Sequential variants of an antibody Fv against a RusA family crossover junction endodeoxyribonuclease

Target, RusA family crossover junction endodeoxyribonuclease from Brevibacterium: MSGCGRMSEWLIDLFIPGTPRAQGSMKHVGRGRMIHEPKLVEWRNWMIESLQAWVRAHFGGWEPLDEPVEVAASFWLPRPANPRLEHAATGLDVDKLQRAAGDALEKSGVLKNDARIVRWINPEKDWTHDFTGDGSIPGVRLKVRTRS
Starting antibody Fv, heavy-chain then light-chain, each numbered sequentially from its first residue: VH: QVQLQQSDAELVKPGASVKISCKASGYISKQDYMHWAKQKPEQGLEWIGYINLIKGKTKYNEKFKGKATLTADKSSSTAYMQLNSLTSEDSAVYFCKRSGLTHWGQGTTLTVSS VL: DIQMTQSPASLSVSVGETVTITCRASENIKIMLAWYQQKQGKSPQLLVYAAKILVDGVPSRFSGSGSGTQYSLKINSLQSEDFGSYYCQHLSTVPPTFGGGTRLEIK

The two are predicted to dock like this:
Amino acid sequence: MSGCGRMSEWLIDLFIPGTPRAQGSMKHVGRGRMIHEPKLVEWRNWMIESLQAWVRAHFGGWEPLDEPVEVAASFWLPRPANPRLEHAATGLDVDKLQRAAGDALEKSGVLKNDARIVRWINPEKDWTHDFTGDGSIPGVRLKVRTRS
Amino acid sequence: QVQLQQSDAELVKPGASVKISCKASGYISKQDYMHWAKQKPEQGLEWIGYINLIKGKTKYNEKFKGKATLTADKSSSTAYMQLNSLTSEDSAVYFCKRSGLTHWGQGTTLTVSS
Amino acid sequence: DIQMTQSPASLSVSVGETVTITCRASENIKIMLAWYQQKQGKSPQLLVYAAKILVDGVPSRFSGSGSGTQYSLKINSLQSEDFGSYYCQHLSTVPPTFGGGTRLEIK
């Protein structure tokens, strides 16, 4: 707890634009509720490429992290024209969005294995909004730091 | 949050050597690399190389091998670039840049003048 | 080495105009491209990475695009604070070379 209030430095901190897709159990419910497997693959590959580009741009010789890490993730989903709930409390499960992000962290070479994630810090999803910054377009804010 | 402080401007004679420093503040991890770039007046930027601040691993642009030597002092979080056998072509502003989204150092102006 | 050809070398434009700066790589760099802004007498600052991802705090009037060998930085509705020099850099292989730069002058 006290360590979180001091000068912690994220080794990875980027916003990846795109429409987040859930990984895991696929649900065949209603029109528009089912995400086709190719769209998940496309989203995940884009996260992998973005993370690889970040690592190359910022660290030059990244070795996959093979120690305990903490990951923060904020997922921004396209806002429907008539949302049923004020927040994104319908549709994709946040834990399945995290699953796709964890897989991307491993497959990009940021992490040696996604089992190194010992803590998810405030994972959330919400609708995009009309303000500036994160969430003005669909995507994910993804942050990674070592625990020790 | 992380700041980079480079050493002061240098005025040196041809044939001399100079050592430019870049001190990083804040946390340094095993993934941190210090990059160096050269910018001549009214010219573009050239990448010189990098050094890992903890492990000391280096990589150089072939153009600068033999001209530049990169070292680091882990205890002081300081990277160094030594430039040898200076000529007027080495007159430039030299920048350090820490890996990540941090800003570049303020630059060190090197003037090689007879 | 991968060569980055940046154009134009300089531009004089008015506030409110739209500007496009281009970089062409001599081989495929697979979106491994960054854009920097450098104001007179200052250090470069990263604006864009992975060809199109804006660094935090960069105004939305900036946008990056491209793939393969062709990349662009676009500035919509130019503001007075946007003048300075702009550089692209590929991050595909060593050495990660820079484009020749674009000096943007505002009248």
């Amino acid at each position: 707890m006290s360590g979180c209030g001091r000068m912690s430095e994220w080794l990875i901190d980027l916003f990846i634009p795109g429409t987040p897709r859930a990984q895991g159990s696929m649900k065949h419910v209603g029109r528009g509720r089912m995400i086709h497997e190719p769209k998940l693959v496309e989203w995940r590959n884009w996260m992998i490429e973005s993370l690889q580009a970040w690592v190359r741009a910022h660290f030059g010789g990244w070795e996959p992290l093979d120690e305990p890490v903490e990951v923060a993730a904020s997922f921004w989903l396209p806002r429907p024209a008539n949302p049923r709930l004020e927040h994104a409390a319908t549709g994709l499960d946040v834990d399945k969005l995290q699953r796709a992000a964890g897989d991307a962290l491993e497959k990009s070479g940021v992490l040696k294995n996604d089992a190194r994630i010992v803590r998810w810090i405030n994972p959330e999803k919400d609708w995009t909004h009309d303000f500036t910054g994160d969430g003005s377009i669909p995507g994910v804010r993804l942050k990674v730091r070592t625990r020790s | 949050q992380v700041q980079l402080q480079q050493s002061d401007a240098e005025l040196v004679k041809p044939g001399a050597s100079v050592k430019i420093s870049c001190k990083a503040s804040g946390y340094i991890s095993k993934q941190d690399y210090m990059h160096w770039a050269k910018q001549k007046p009214e010219q573009g930027l050239e990448w010189i190389g990098y050094i890992n601040l903890i492990k000391g691993k280096t990589k150089y642009n072939e153009k600068f091998k033999g001209k530049a030597t990169l070292t680091a002092d882990k205890s002081s979080s300081t990277a160094y670039m030594q430039l040898n056998s200076l000529t007027s072509e080495d007159s430039a502003v030299y920048f350090c840049k820490r890996s990540g989204l941090t800003h570049w150092g303020q630059g060190t102006t090197l003037t090689v003048s007879s | 080495d991968i060569q980055m050809t940046q154009s134009p070398a300089s531009l004089s434009v008015s506030v409110g105009e739209t500007v496009t700066i281009t970089c062409r790589a001599s081989e495929n760099i697979k979106i491994m491209l960054a854009w920097y802004q450098q104001k007179q007498g200052k250090s470069p600052q990263l604006l864009v990475y992975a060809a199109k991802i804006l660094v935090d705090g960069v105004p939305s009037r900036f946008s990056g695009s491209g793939s393969g060998t062709q990349y662009s930085l676009k500035i919509n509705s130019l503001q007075s604070e946007d003048f300075g020099s702009y550089y692209c850099q590929h991050l595909s292989t060593v050495p990660p070379t820079f484009g020749g730069g674009t000096r943007l002058e505002i009248k």

All structures and binding effects described here are computed by a structure prediction model; none has been measured in the laboratory.

The first variant carries the heavy-chain mutation p.Gln31Arg and is predicted to bind much more weakly than the starting design, which remains the parent sequence. Gln31, in CDR-H1, packs against target Phe59, Trp62 and Leu65, and its side chain hydrogen-bonds to the backbone of target Glu63. For Arg31 the model settles on no reliable placement. Arginine is larger and charged, so it may fit poorly where glutamine lies against these mostly apolar residues.

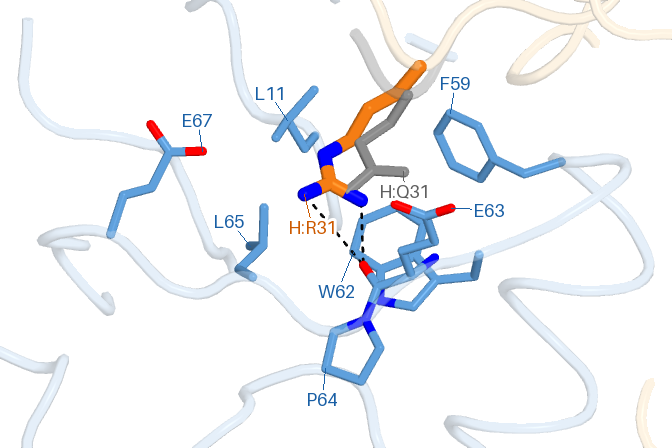
Heavy-chain p.Gln31Arg near target Phe59, Trp62, Glu63 and Leu65, with the old side chain in gray, the new one in orange and target residues in blue. Only one of the repeated predictions is pictured each time, with dashes for its possible hydrogen bonds; the text counts only contacts that most of the models share.

The next variant joins heavy-chain p.Tyr33Leu with light-chain p.Ile53Val. It is expected to bind about as well as the parent sequence, and is not carried forward. Tyr33, in CDR-H1, packs on target Phe59 and Gly61 and hydrogen-bonds through its side chain to the backbone of Gly61; Leu33 keeps only the Gly61 packing. In CDR-L2, Ile53 touches target Pro17, Trp46 and Ser50, whereas the smaller Val53 reaches only Trp46. New contacts elsewhere, including a salt bridge from heavy-chain Lys57 to target Glu63, may offset these losses.

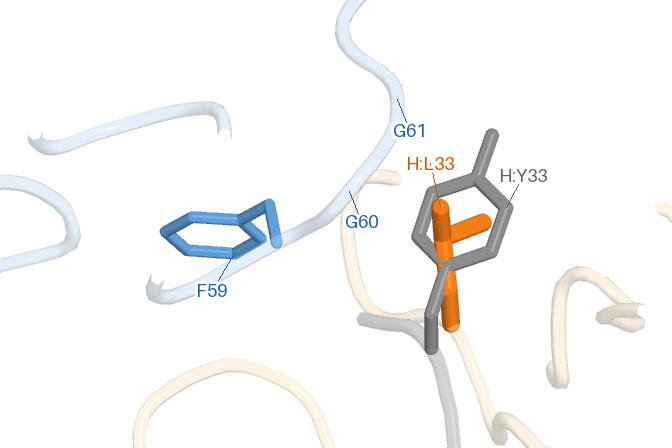
Heavy-chain p.Tyr33Leu beside target Phe59, Gly60 and Gly61.

Two CDR-H3 mutations come together in heavy-chain p.Ser99Gly/p.Leu101Lys. This variant is expected to enhance affinity, and it becomes the parent sequence. The contacts do not explain the gain. Ser99 gives up a side-chain hydrogen bond to the backbone of target His58, and Gly99 only grazes His58 and Phe59. Leu101 had packed on target Trp54, while Lys101 makes just a marginal contact with His58. Light-chain Tyr49 does gain packing on target Ala53, but the share owed to each mutation is unknown.

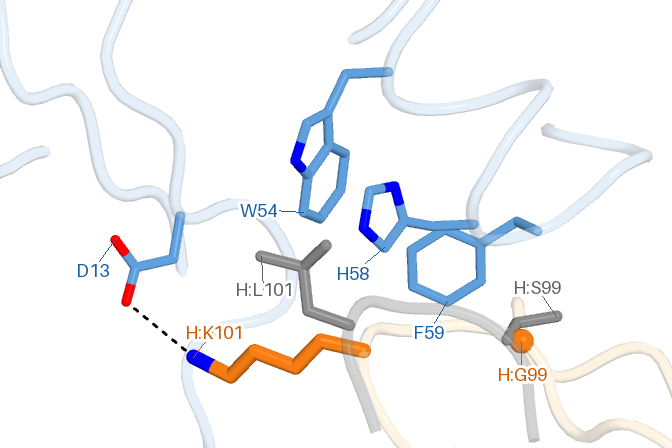
Heavy-chain p.Ser99Gly/p.Leu101Lys near target Asp13, Trp54, His58 and Phe59.

In heavy-chain p.Gln31Leu/p.Tyr33Leu, both mutations fall in CDR-H1, and together they are expected to reduce affinity greatly. The parent sequence stands. Leu31 still packs on target Trp62 and Leu65 but loses contact with Phe59 and the hydrogen bond to the backbone of Glu63. Leu33 packs on Phe59, Gly60 and Gly61, slightly more than Tyr33 does in the parent. Leucine's side chain cannot hydrogen-bond, which may account for part of the loss at position 31.

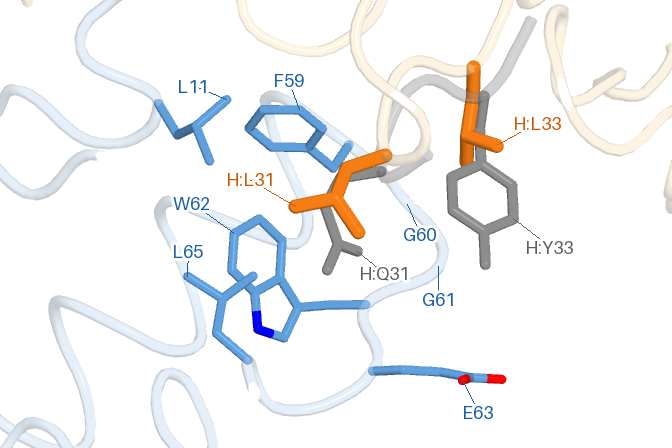
Heavy-chain p.Gln31Leu/p.Tyr33Leu against target Phe59, Gly61, Trp62, Glu63 and Leu65.

Light-chain p.Ile31Leu/p.Leu91Met is the following variant, and it is predicted to be a far weaker binder than the parent sequence, which is retained. Ile31, in CDR-L1, packs on target Glu49. Leu91, in CDR-L3, packs on target Arg56 and Ala57, and its own backbone hydrogen-bonds to Arg56. Neither replacement is placed reliably by the model, so the contacts cannot show which mutation does the harm.

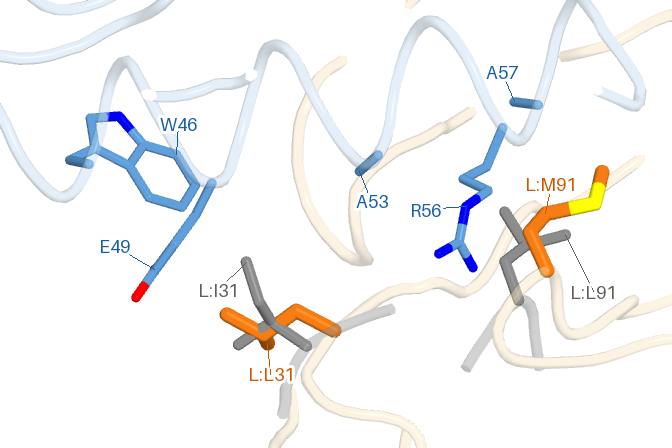
Light-chain p.Ile31Leu/p.Leu91Met near target Trp46, Glu49, Arg56 and Ala57.

The light-chain pair p.Met32Glu/p.Leu91Ile is expected to hurt binding, and the parent sequence is unchanged. Met32, in CDR-L1, packs on target Glu49, Gln52, Ala53 and Arg56. Glu32 forms a salt bridge with Arg56 but drops the other three contacts, so one new charge pair may not repay the lost packing. Ile91 still packs on Arg56 and Ala57, though the backbone hydrogen bond to Arg56 is missing.

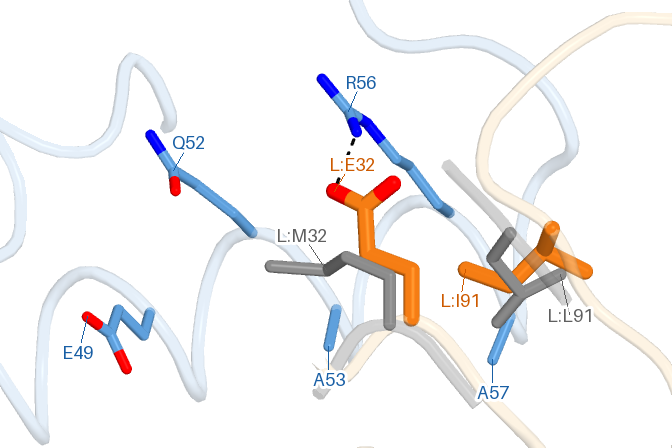
Light-chain p.Met32Glu/p.Leu91Ile beside target Glu49, Gln52, Ala53 and Arg56.

Heavy-chain p.Gly99Lys is paired with light-chain p.Leu91Thr, and the variant is expected to bind much more weakly; the parent sequence stays in place. Gly99 lies lightly against target His58 and Phe59, and Leu91 holds its packing on Arg56 and Ala57. Both new residues lack a dependable modelled position. Lysine is far bulkier than glycine and threonine more polar than leucine, and either change could be unwelcome, but the pair cannot be separated.

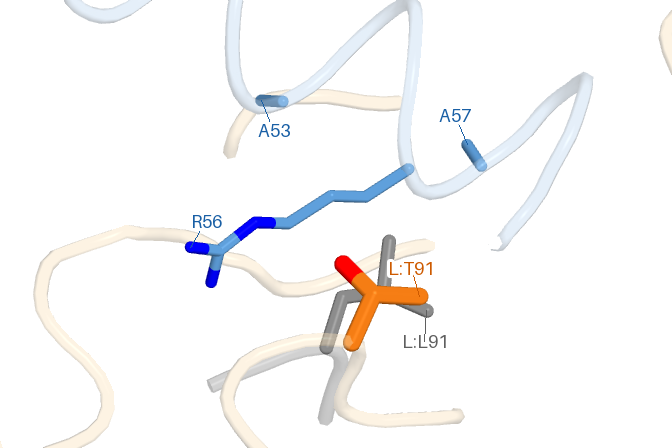
Light-chain p.Leu91Thr near target Ala53, Arg56 and Ala57.

Heavy-chain p.Gln31Met/p.Tyr50Leu alters CDR-H1 and CDR-H2 together. A large loss of affinity is predicted, and the parent sequence is kept. Gln31 again supplies packing on target Phe59, Trp62 and Leu65 plus the hydrogen bond to the backbone of Glu63, while Tyr50 has only slight contact with Gly60 and Gly61. Neither Met31 nor Leu50 is confidently positioned. Methionine, like leucine, lacks the amide that glutamine offers for hydrogen bonding, a plausible part of the cost.

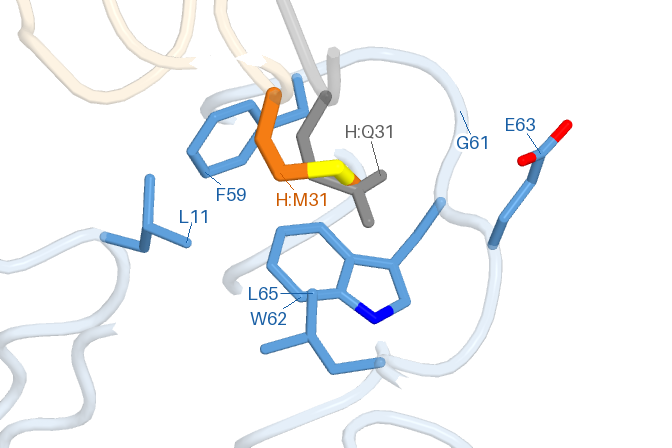
Heavy-chain p.Gln31Met with target Phe59, Trp62, Glu63 and Leu65.

With heavy-chain p.Lys101Leu and light-chain p.Val55Ala combined, the variant is predicted to be a much weaker binder, so the parent sequence carries on. The first mutation restores the starting residue in CDR-H3, and Leu101, like Lys101, makes only marginal contact with target His58. Residue 55, in CDR-L2, has no stable contact before or after. Light-chain Tyr49 loses its packing on Ala53, yet heavy-chain Gly99 and light-chain Ser92 gain hydrogen bonds, and these small shifts do not explain so large a drop.

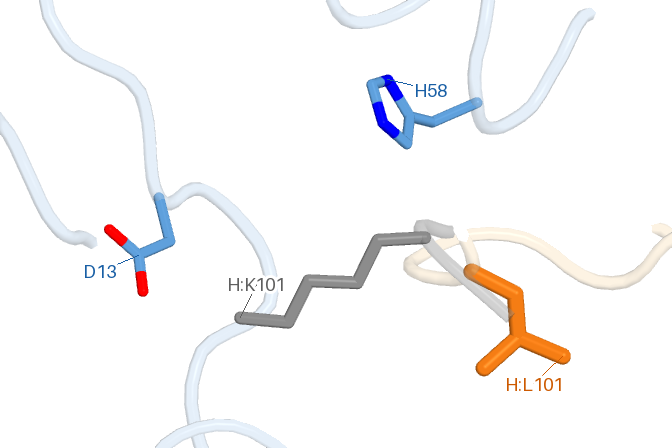
Heavy-chain p.Lys101Leu near target Asp13 and His58.

Heavy-chain p.Lys30Ile together with light-chain p.Met32Arg is expected to reduce affinity, leaving the parent sequence as it was. Lys30, in CDR-H1, has no stable target contact, whereas Ile30 packs on target Glu63. Arg32 hydrogen-bonds to target Gln52 and packs on Arg56, but loses Met32's packing on Glu49 and Ala53. It also puts a second positive charge close to Arg56, and that repulsion may contribute to the loss.

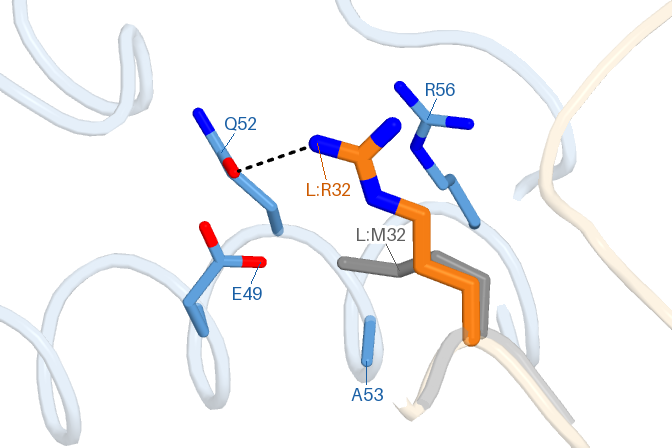
Light-chain p.Met32Arg facing target Glu49, Gln52, Ala53 and Arg56.

Another paired variant has heavy-chain p.Lys30Tyr and light-chain p.Asp56Trp. It is predicted to bind far more weakly, and the parent sequence holds. Tyr30 gains packing and a hydrogen bond with target Glu67. In CDR-L2, Asp56 forms a salt bridge with target Arg141 despite lying near the like-charged Asp13 and Asp134; Trp56 packs on Gly133 and Asp134 instead. Tryptophan is neutral and cannot replace that salt bridge, which may outweigh the contacts gained.

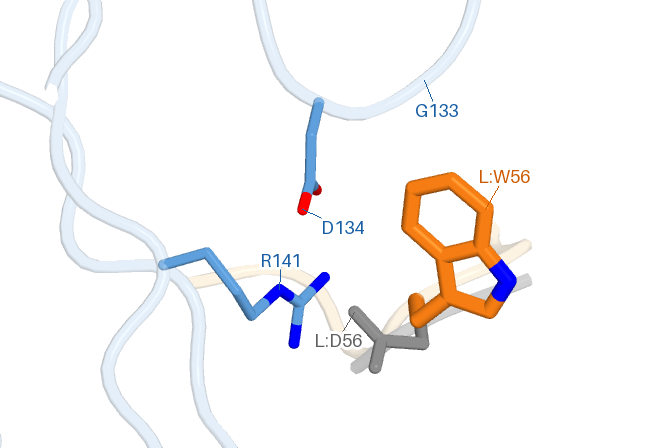
Light-chain p.Asp56Trp near target Gly133, Asp134 and Arg141.

Heavy-chain p.Gly99Met and light-chain p.Ser92Asn make up the next variant, which is expected to be a weaker binder than the parent sequence and is not adopted. Met99 touches target His58 only marginally and loses Gly99's slight contact with Phe59. Asn92, in CDR-L3, grazes Arg56 much as Ser92 does. Methionine's extra bulk may be poorly accommodated in CDR-H3, although the contacts alone barely account for the result.

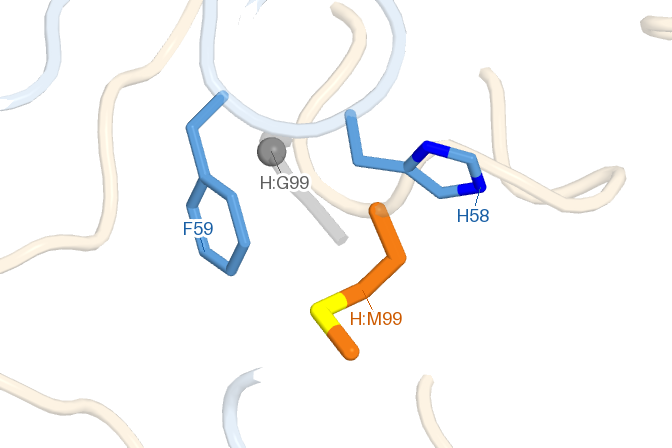
Heavy-chain p.Gly99Met beside target His58 and Phe59.

Light-chain p.Ile31Val is made alone, in CDR-L1. It is expected to help binding, and the variant becomes the new parent sequence. Val31 packs on target Glu49 just as Ile31 did, and heavy-chain Gln31 loses its contact with Leu65. Valine is slightly smaller and equally apolar, so a better fit is possible, but the listed contacts do not demonstrate one.

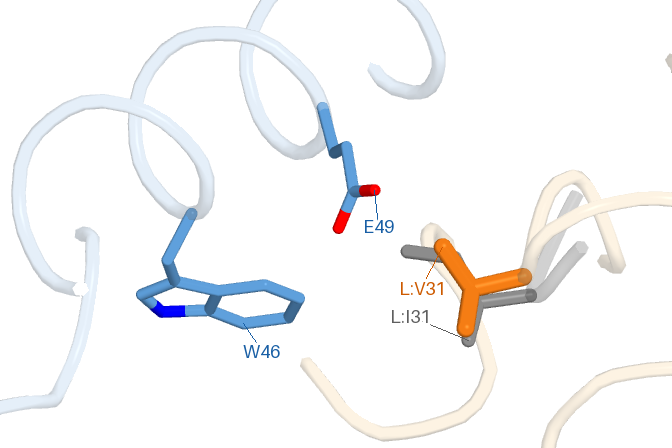
Light-chain p.Ile31Val near target Trp46 and Glu49.

Heavy-chain p.Arg98Leu and light-chain p.Asp56Tyr are then tested together. The variant is expected to hurt binding severely, and the parent sequence is retained. In CDR-H3, residue 98 has only slight contact with target His58 either way. Tyr56 merely grazes Arg141, where Asp56 had formed a salt bridge. Losing that charge pair is a reasonable explanation, and the packing of light-chain Tyr49 on Ala53 goes too, but Arg98 also gives up a charge and its effect is not isolated.

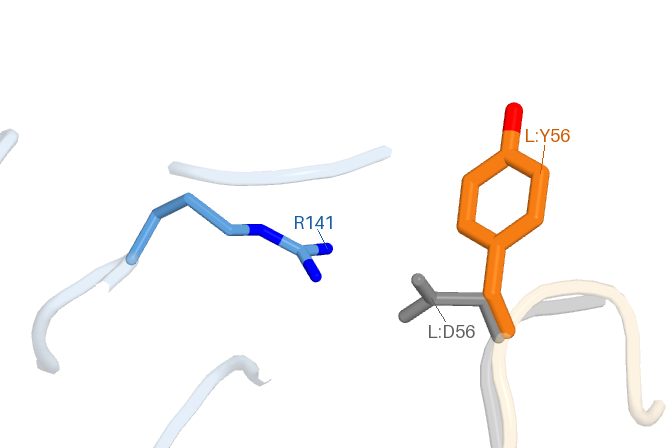
Light-chain p.Asp56Tyr near target Arg141.

Heavy-chain p.Lys97Phe/p.Gly100Leu changes two CDR-H3 residues, and the variant is predicted to bind much more weakly; the parent sequence persists. The Lys97 side chain hydrogen-bonds to the backbone of target Ala57, and Gly100 shares a backbone-to-backbone hydrogen bond with His58. Both bonds vanish. Phe97 has no stable contact, while Leu100 packs on Trp54 and Ala57. The new apolar contacts probably do not compensate for the polar ones lost.

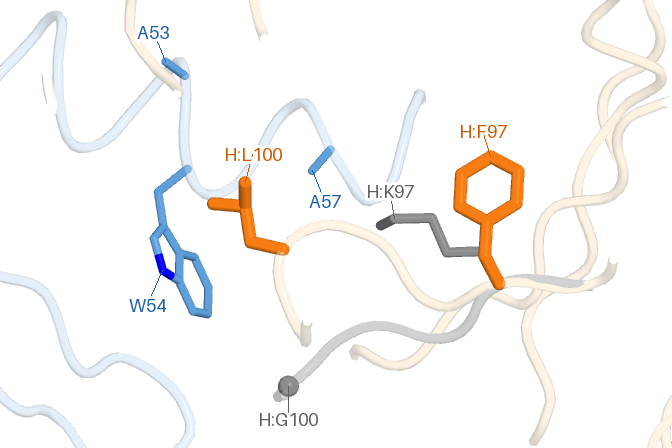
Heavy-chain p.Lys97Phe/p.Gly100Leu near target Ala53, Trp54 and Ala57, with the old binder laid onto the new pose.

Heavy-chain p.Asn52Leu is combined with light-chain p.Leu91Ile, and this variant is expected to enhance affinity and replaces the parent sequence. Asn52, in CDR-H2, has no stable contact, whereas Leu52 packs on target Glu63. Ile91 keeps the packing on Arg56 and Ala57 and the backbone hydrogen bond to Arg56, and adds Ala53. Heavy-chain Tyr33 also gains contacts with Phe59 and Trp62. The added packing may help, but the two mutations are not separated.

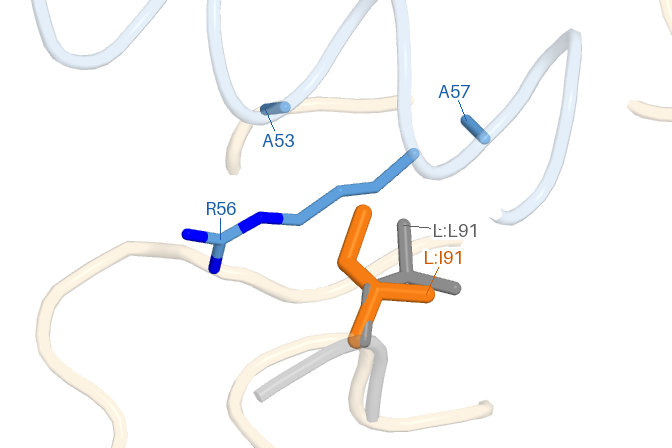
Light-chain p.Leu91Ile beside target Ala53, Arg56 and Ala57.

This last variant is the best overall and is expected to be a far stronger binder than the starting design. It combines heavy-chain p.Asn52Leu/p.Ser99Gly/p.Leu101Lys with light-chain p.Ile31Val/p.Leu91Ile.

Final antibody Fv, heavy-chain then light-chain: VH: QVQLQQSDAELVKPGASVKISCKASGYISKQDYMHWAKQKPEQGLEWIGYILLIKGKTKYNEKFKGKATLTADKSSSTAYMQLNSLTSEDSAVYFCKRGGKTHWGQGTTLTVSS VL: DIQMTQSPASLSVSVGETVTITCRASENIKVMLAWYQQKQGKSPQLLVYAAKILVDGVPSRFSGSGSGTQYSLKINSLQSEDFGSYYCQHISTVPPTFGGGTRLEIK

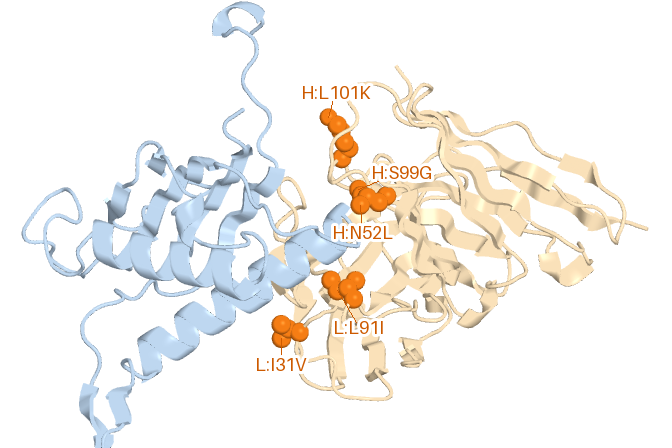
The whole final complex, with the target in pale blue, the binder in pale orange and the side chains that differ from the start as orange spheres.

On the heavy-chain side, the predictions favor a neutral, hydrogen-bonding glutamine at position 31, against target Phe59, Trp62 and Glu63. Arginine alone is predicted to be highly damaging, and leucine and methionine appear only in poor pairs. Tyr33 makes many contacts in the final model, yet leucine there is tolerated in one pair, so its importance is less certain. Leu52 adds apolar packing on Glu63. In CDR-H3, Lys97 and Gly100 supply hydrogen bonds to Ala57 and His58 that seem worth keeping, while position 99 appears to favor glycine over lysine or methionine. Lys101 belongs to a favorable pair, for reasons the contacts leave open.

On the light-chain side, the target appears to want compact apolar side chains: valine at 31, methionine at 32 and isoleucine at 91, facing Glu49, Gln52, Ala53, Arg56 and Ala57. Both charged replacements at 32 come in weaker pairs, even when one forms a salt bridge. Asp56 is best left acidic to pair with Arg141, since both aromatic replacements accompany large predicted losses. More contact is not enough by itself: new packing at heavy-chain position 30 appears only in weaker variants. Most of these lessons rest on paired mutations, so they remain tentative; only heavy-chain p.Gln31Arg and light-chain p.Ile31Val are tested alone.